Designing a minibinder against an XRE family regulator

The target is a transcriptional regulator of the XRE family from Bacillota, or possibly one domain of it. Members of this family typically recognize DNA through a helix-turn-helix motif.

Target sequence: MKRKLSPWCKEVKKAMIDRDMSIADLAAELNLSSAYITRIINGTFIIPETKKRISKYLDISSELISS

Starting binder, 85 residues: SSPWIRIANKVFEKLPPEKASEKQIKALADAAEEEDQDKFVEAMNKIFPDNEEYDKLLEQIEEEEEGNEEVKELLEEFKEYRKKQ

Structure prediction before any mutation:
């Protein structure tokens, strides 16, 4: 089954790999559940304010948030 | 994806900054994933207590989802629920 990830989702996953960061690590830093983070970074839910928080933490360009 | 998740994402797309807390947003997302009408409408009511704002939002989503019968049916149910309040 083919799943399309947005450029933002791909960049988040790349940043996490580069930092050797797990989903649990990211969730803990943002005080959010791992299940919630997983759904957001896989594109199930698209939540602009949470994308902003994740992007700020991972130093991802704000221009990608709208992708 | 499910029509519940499609509607939730349309709502998130249209949320003004700081309109809803993270807790309120999560509640709507959880309700959509569970396909729980009572929880979904309750979460929507907390985010959008103003009737005019609520109705305009659902009308916009209905227009964008034209041709999607499942989304249309759910939106009509959400509109009817609000009118009974």
């Amino acid at each position: 089954m083919k799943r399309k990830l947005s450029p933002w989702c791909k960049e988040v996953k790349k940043a996490m790999i580069d930092r050797d960061m797990s989903i649990a690590d990211l969730a803990a830093e943002l005080n959010l559940s791992s299940a919630y983070i997983t759904r957001i970074i896989n594109g199930t839910f698209i939540i602009p304010e949470t994308k902003k928080r994740i992007s700020k933490y991972l130093d991802i360009s704000s221009e990608l948030i709208s992708s | 994806s499910s029509p519940w998740i499609r509607i939730a994402n349309k709502v998130f797309e249209k949320l003004p900054p700081e309109k809803a807390s993270e807790k309120q947003i999560k509640a709507l997302a959880d309700a959509a994933e569970e396909e729980d009408q009572d929880k979904f409408v309750e979460a929507m009511n907390k985010i959008f207590p103003d009737n005019e704002e609520y109705d305009k939002l659902l009308e916009q989503i209905e227009e964008e989802e034209e041709g999607n019968e499942e989304v249309k049916e759910l939106l009509e149910e959400f509109k009817e629920y609000r009118k009974k309040q």

The target's site combines helical residues (A35, Y36, R39, E49, T50, R53) with loop residues (L32, S33, T44, F45, I47), offering both nonpolar surface and charge. The binder initially meets it with I5, N9 and F12 on helix 1, and E22, I25, K26, A29 and E33 on helix 2.

All structures and binding outcomes here are computed, not measured. Each step introduces mutations into the working design, the best binder so far, and is compared with it. Mutations always belong to the binder, and target residues are identified as such.

Step 1. For F12L/E18R, the model predicts greatly impaired binding. F12 lies against the target's F45, I46 and I47, while the loop residue E18 has no lasting contact. The variant cannot be placed reliably. Leucine may cover this nonpolar patch less well than an aromatic ring, though the charge reversal at 18 could also contribute.

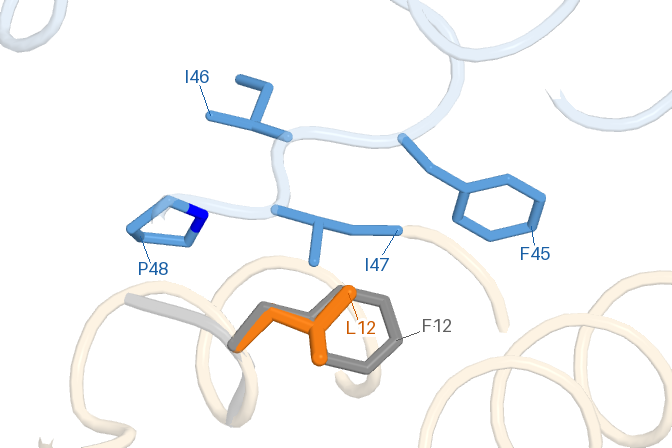
F12L beside target F45, I46 and I47, with the old side chain gray, the new one orange and target residues blue. These views use one predicted model apiece and draw its polar contacts as dashes; some don't hold up in repeat predictions, and the text doesn't count them.

Step 2. Carrying F12Y/E22Y/I25T, the binder is predicted to interact far more weakly than the starting design. E22 normally touches target L32, hydrogen-bonds to Y36 and T50, and forms a salt bridge with R53. Tyrosine removes that charge, while the other mutations add hydroxyl groups where the binder meets target I47. No dependable arrangement emerges, and any of the three could be responsible.

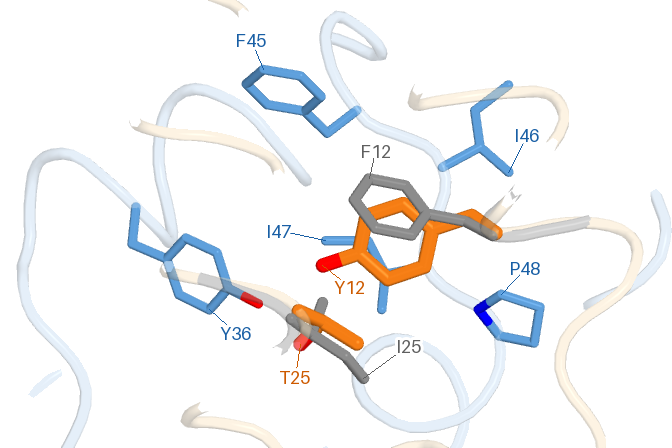
F12Y and I25T with target Y36, F45, I46 and I47.

Step 3. If E22M/A29L is made, the binder is expected to bind much worse, and its position becomes uncertain. Methionine cannot reproduce the salt bridge to target R53. A29 sits against target F45, where leucine may be too bulky.

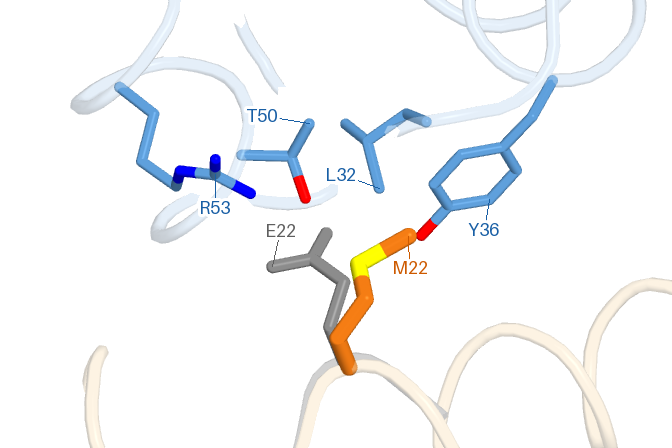
E22M near target L32, Y36, T50 and R53.

Step 4. F12Y/E33Q may render the binder far less potent, according to the model, which finds no convincing complex. Glutamine keeps the shape of E33 but loses the charge that pairs with target R39, and tyrosine brings a hydroxyl to the nonpolar patch. Even conservative mutations can be costly together, and the starting design stays in place.

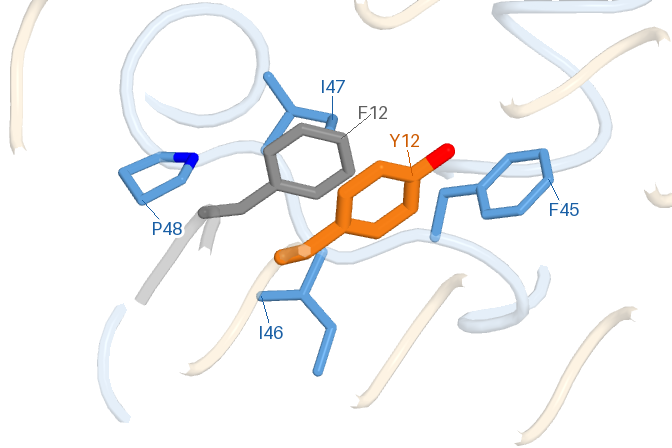
F12Y alongside target F45, I46 and I47.

Step 5. For I25K/K26G, the model predicts improved binding. K25 preserves isoleucine's contact with target I47 and adds a salt bridge to E49: lysine offers a hydrocarbon stem as well as a charged tip. G26 only grazes target Y36, which K26 leaned on. Meanwhile, binder A8 and A32 gain contact with target F45, and E22 packs against target T50. The new charge pair and a closer fit are both plausible causes. This becomes the working design.

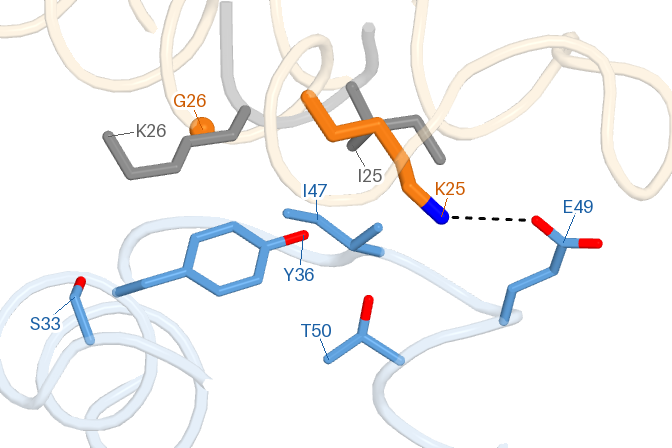
I25K and K26G among target S33, Y36, I47 and E49.

Step 6. Carrying E18I/K25L/E33W, the binder has a predicted interaction roughly matching that of the working design. The salt bridges to target E49 and R39 disappear, as do the hydrogen bonds from the E18 backbone to target E49 and from E22 to target Y36. L25 makes only faint contact. However, W33 lies against target R39 and T44, and I5 also reaches T44, so new packing may offset the losses. The mutations are not kept.

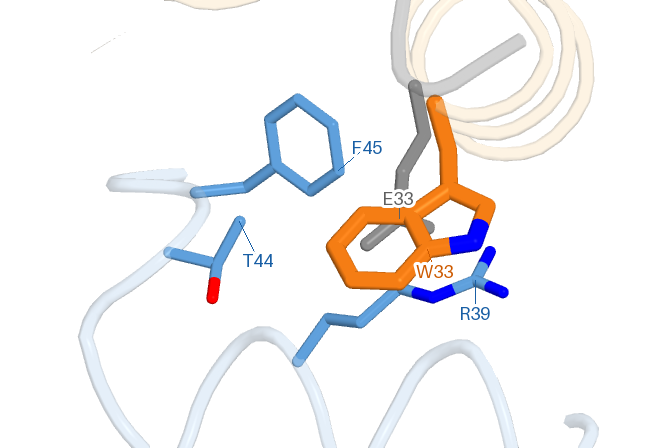
E33W with target R39, T44 and F45.

Step 7. If N9E/Q60K/R82K is made, the binder is expected to bind better. E9 still touches target F45 but loses asparagine's hydrogen bonds to the backbone of target T44 and I46. Positions 60 and 82, on helices 4 and 5, have no lasting target contact before or after. Elsewhere, I5 gains target R39, K25 leaves target I47, and E22 loses its hydrogen bond to target Y36 and approaches the like-charged E49. These contacts do not readily explain the gain. All three mutations are carried forward.

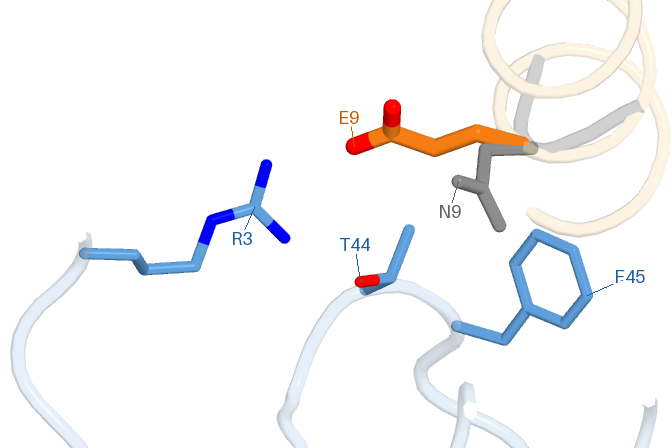
N9E near target R3, T44 and F45.

Step 8. A8L/F12I/E33V may render the binder far less potent, as modelled, with no reliable placement on the target. A8 and F12 both meet target F45, so enlarging one and branching the other could spoil the fit around its ring. Valine also removes the salt bridge to target R39. Nonpolar side chains still need a suitable shape.

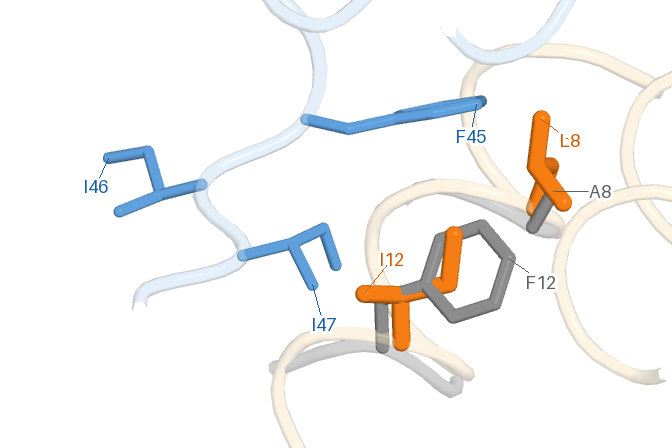
A8L and F12I around target F45, I46 and I47.

Step 9. For I5Y/E9Q/K23M, the model predicts severely impaired binding and cannot settle on a complex. I5 lies against target R39 and F45, where tyrosine may not fit, and glutamine neutralizes E9 beside that same F45. In the working design, K23 hydrogen-bonds to target N31, including its backbone, a role that methionine is poorly suited to fill.

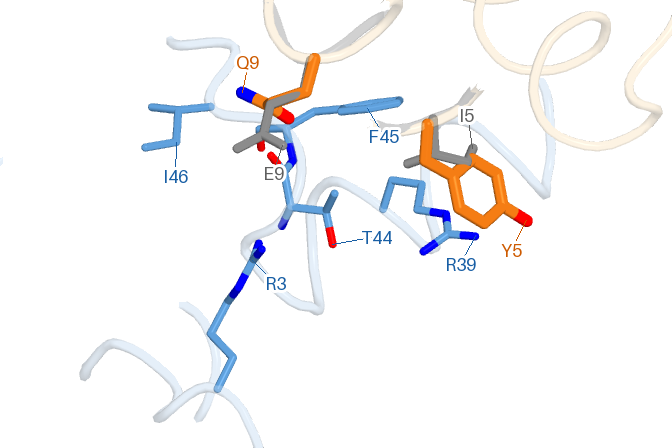
I5Y and E9Q with target R39, T44, F45 and I46.

Step 10. Carrying I5M/K23E/G26Q, the binder is predicted to interact far more weakly than the working design. M5 retains contact with target R39 and F45, but E23 loses target N31. Q26 now touches target L32, S33 and Y36 and hydrogen-bonds to the S33 backbone, while binder A29 gains target F45. The lost N31 bonds or the added bulk at 26 might be responsible. Either way, new contacts do not guarantee a better prediction.

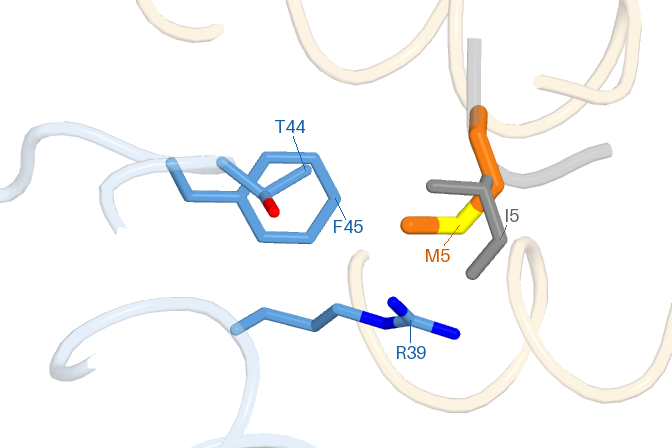
I5M beside target R39, T44 and F45.

Step 11. If E22M/K23Y is made, the binder is expected to bind much worse, with no clear docking position. Methionine would relieve any repulsion between E22 and target E49, but it forfeits the hydrogen bond to target T50 and the salt bridge to R53. Those may matter more, although replacing the lysine that bonds to target N31 clouds the comparison.

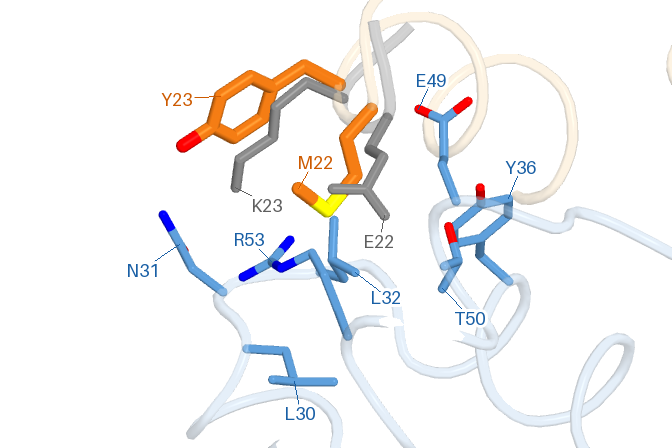
E22M and K23Y near target N31, E49, T50 and R53.

Step 12. E18G/E33D may render the binder more potent, the model suggests. D33 keeps both the contact with target A35 and the salt bridge to R39, and position 18 has no lasting target contact in either form. A shorter acid might hold the charge pair with less freedom of motion, or glycine might relax the loop, but the contacts do not reveal the cause. Both mutations enter the working design.

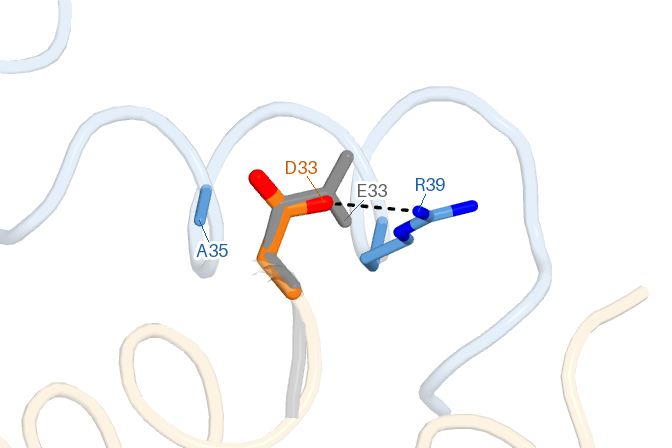
E33D with target A35 and R39.

Step 13. For A8L/E22I/K25H, the model predicts greatly impaired binding and no trustworthy arrangement. Isoleucine cannot pair with target R53. K25 now rests on target Y36 while bridging to E49, and histidine is shorter and mostly uncharged. As in step 8, leucine at 8 may also crowd target F45.

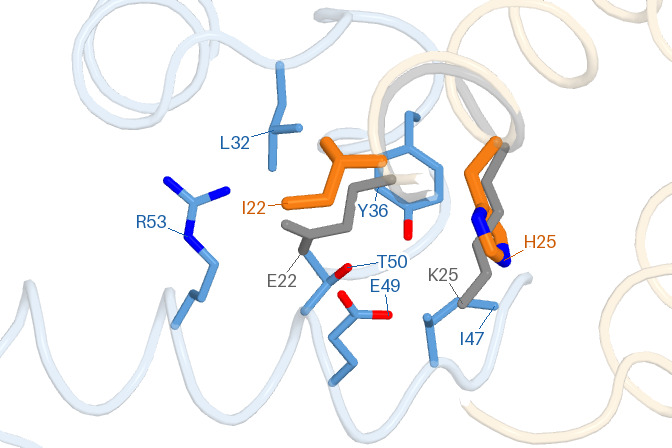
E22I and K25H among target Y36, E49, T50 and R53.

Step 14. Carrying F12Q/K25E, the binder is predicted to interact far more weakly, and its orientation is unresolved. Glutamine puts a polar group where the ring met target F45 and I47. Glutamate at 25 would turn attraction to target E49 into repulsion. Either could explain the decline.

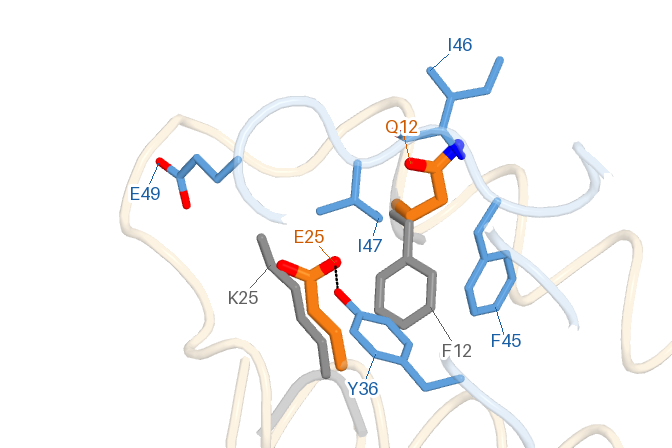
F12Q and K25E with target Y36, F45, I47 and E49.

Step 15. If I5E/A8D/D33L is made, the binder is expected to bind much worse. D8 forms a salt bridge to target R39 and still touches F45, while L33 loses its own bridge and scarcely reaches target A35. E5 leaves target F45 and only brushes R39. E9 shifts from target F45 to T44, and F12 from target I47 to Y36. The relocated salt bridge apparently cannot compensate for the disturbed packing along helix 1.

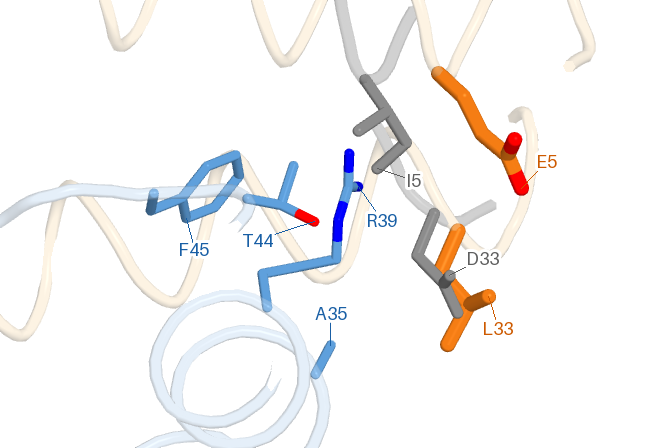
I5E and D33L near target A35, R39, T44 and F45.

Step 16. E22A/D33F may render the binder far less potent, by the model's estimate, and no credible complex forms. The acids that pair with target R53 and R39 are removed together. Since an aromatic residue at 33 was tolerated in step 6, suspicion falls on E22A, although both the ring and the surrounding sequence differ here.

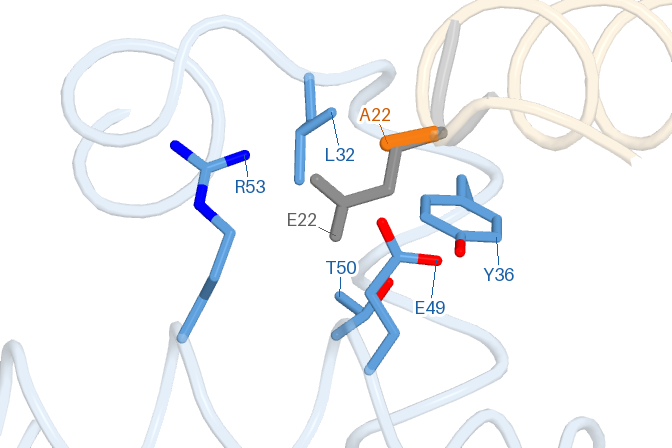
E22A beside target L32, E49, T50 and R53.

Step 17. For K25I/D33Q, the model predicts sharply impaired binding, without a reliable placement. Restoring the original isoleucine removes the salt bridge to target E49, and glutamine removes the one to target R39. Step 6 lost both too, but there tryptophan supplied packing that glutamine probably cannot.

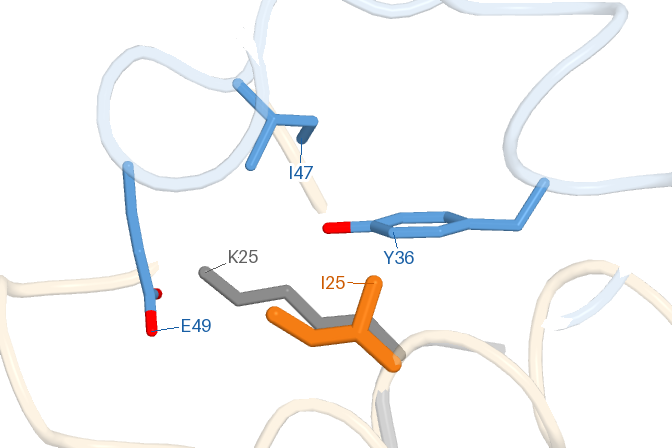
K25I with target Y36, I47 and E49.

Step 18. Carrying K10R/D33T, the binder is predicted to interact far more weakly, and its position is again uncertain. K10, on helix 1, has no lasting target contact, and arginine preserves its charge. The likelier cause is therefore threonine, which cannot form a salt bridge with target R39 and is less favorable in a helix, though it is not tested alone.

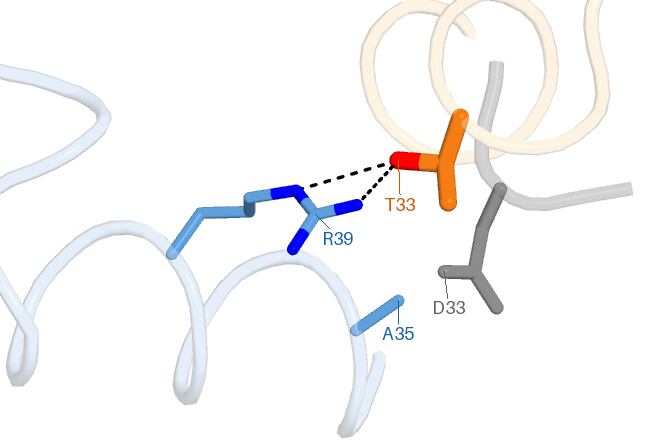
D33T next to target A35 and R39.

The best design overall comes from step 12 and carries N9E/E18G/I25K/K26G/E33D/Q60K/R82K. Its predicted binding is far better than that of the starting design, and its interface is modelled with confidence.

Final sequence: SSPWIRIAEKVFEKLPPGKASEKQKGALADAADEEDQDKFVEAMNKIFPDNEEYDKLLEKIEEEEEGNEEVKELLEEFKEYKKKQ

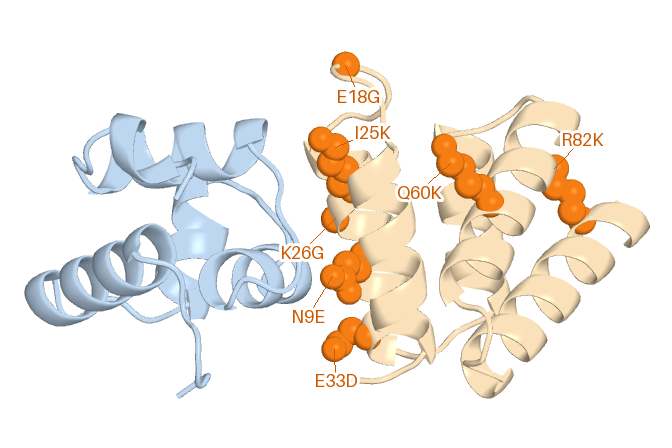
The final complex, with the target pale blue, the binder pale orange and side chains that differ from the start as orange spheres.

What does this target want from a binder? Because every step combines mutations, the preferences at individual positions are inferences. On helix 1, the predictions favor I5, a small A8, E9 and F12 gathered around target F45, with I5 also reaching target R39 and F12 reaching I47. Every variant that replaces F12 fares much worse in the model, as do those with a bulkier or charged residue at 8.

On helix 2, the predictions favor complementary charges: E22 for target R53 and T50, K25 for target E49 and Y36, and an acid at 33, aspartate in the best design, for target R39. Small residues at 26 and 29 accompany these, with A29 against target A35 and Y36, while D30 hydrogen-bonds to target S33. The predictions argue against replacing E22, placing an acid at 25, or exchanging K23, which reaches target N31 in an intermediate design. They also disfavor dropping the charge at 33, with the tryptophan variant as the only tolerated exception.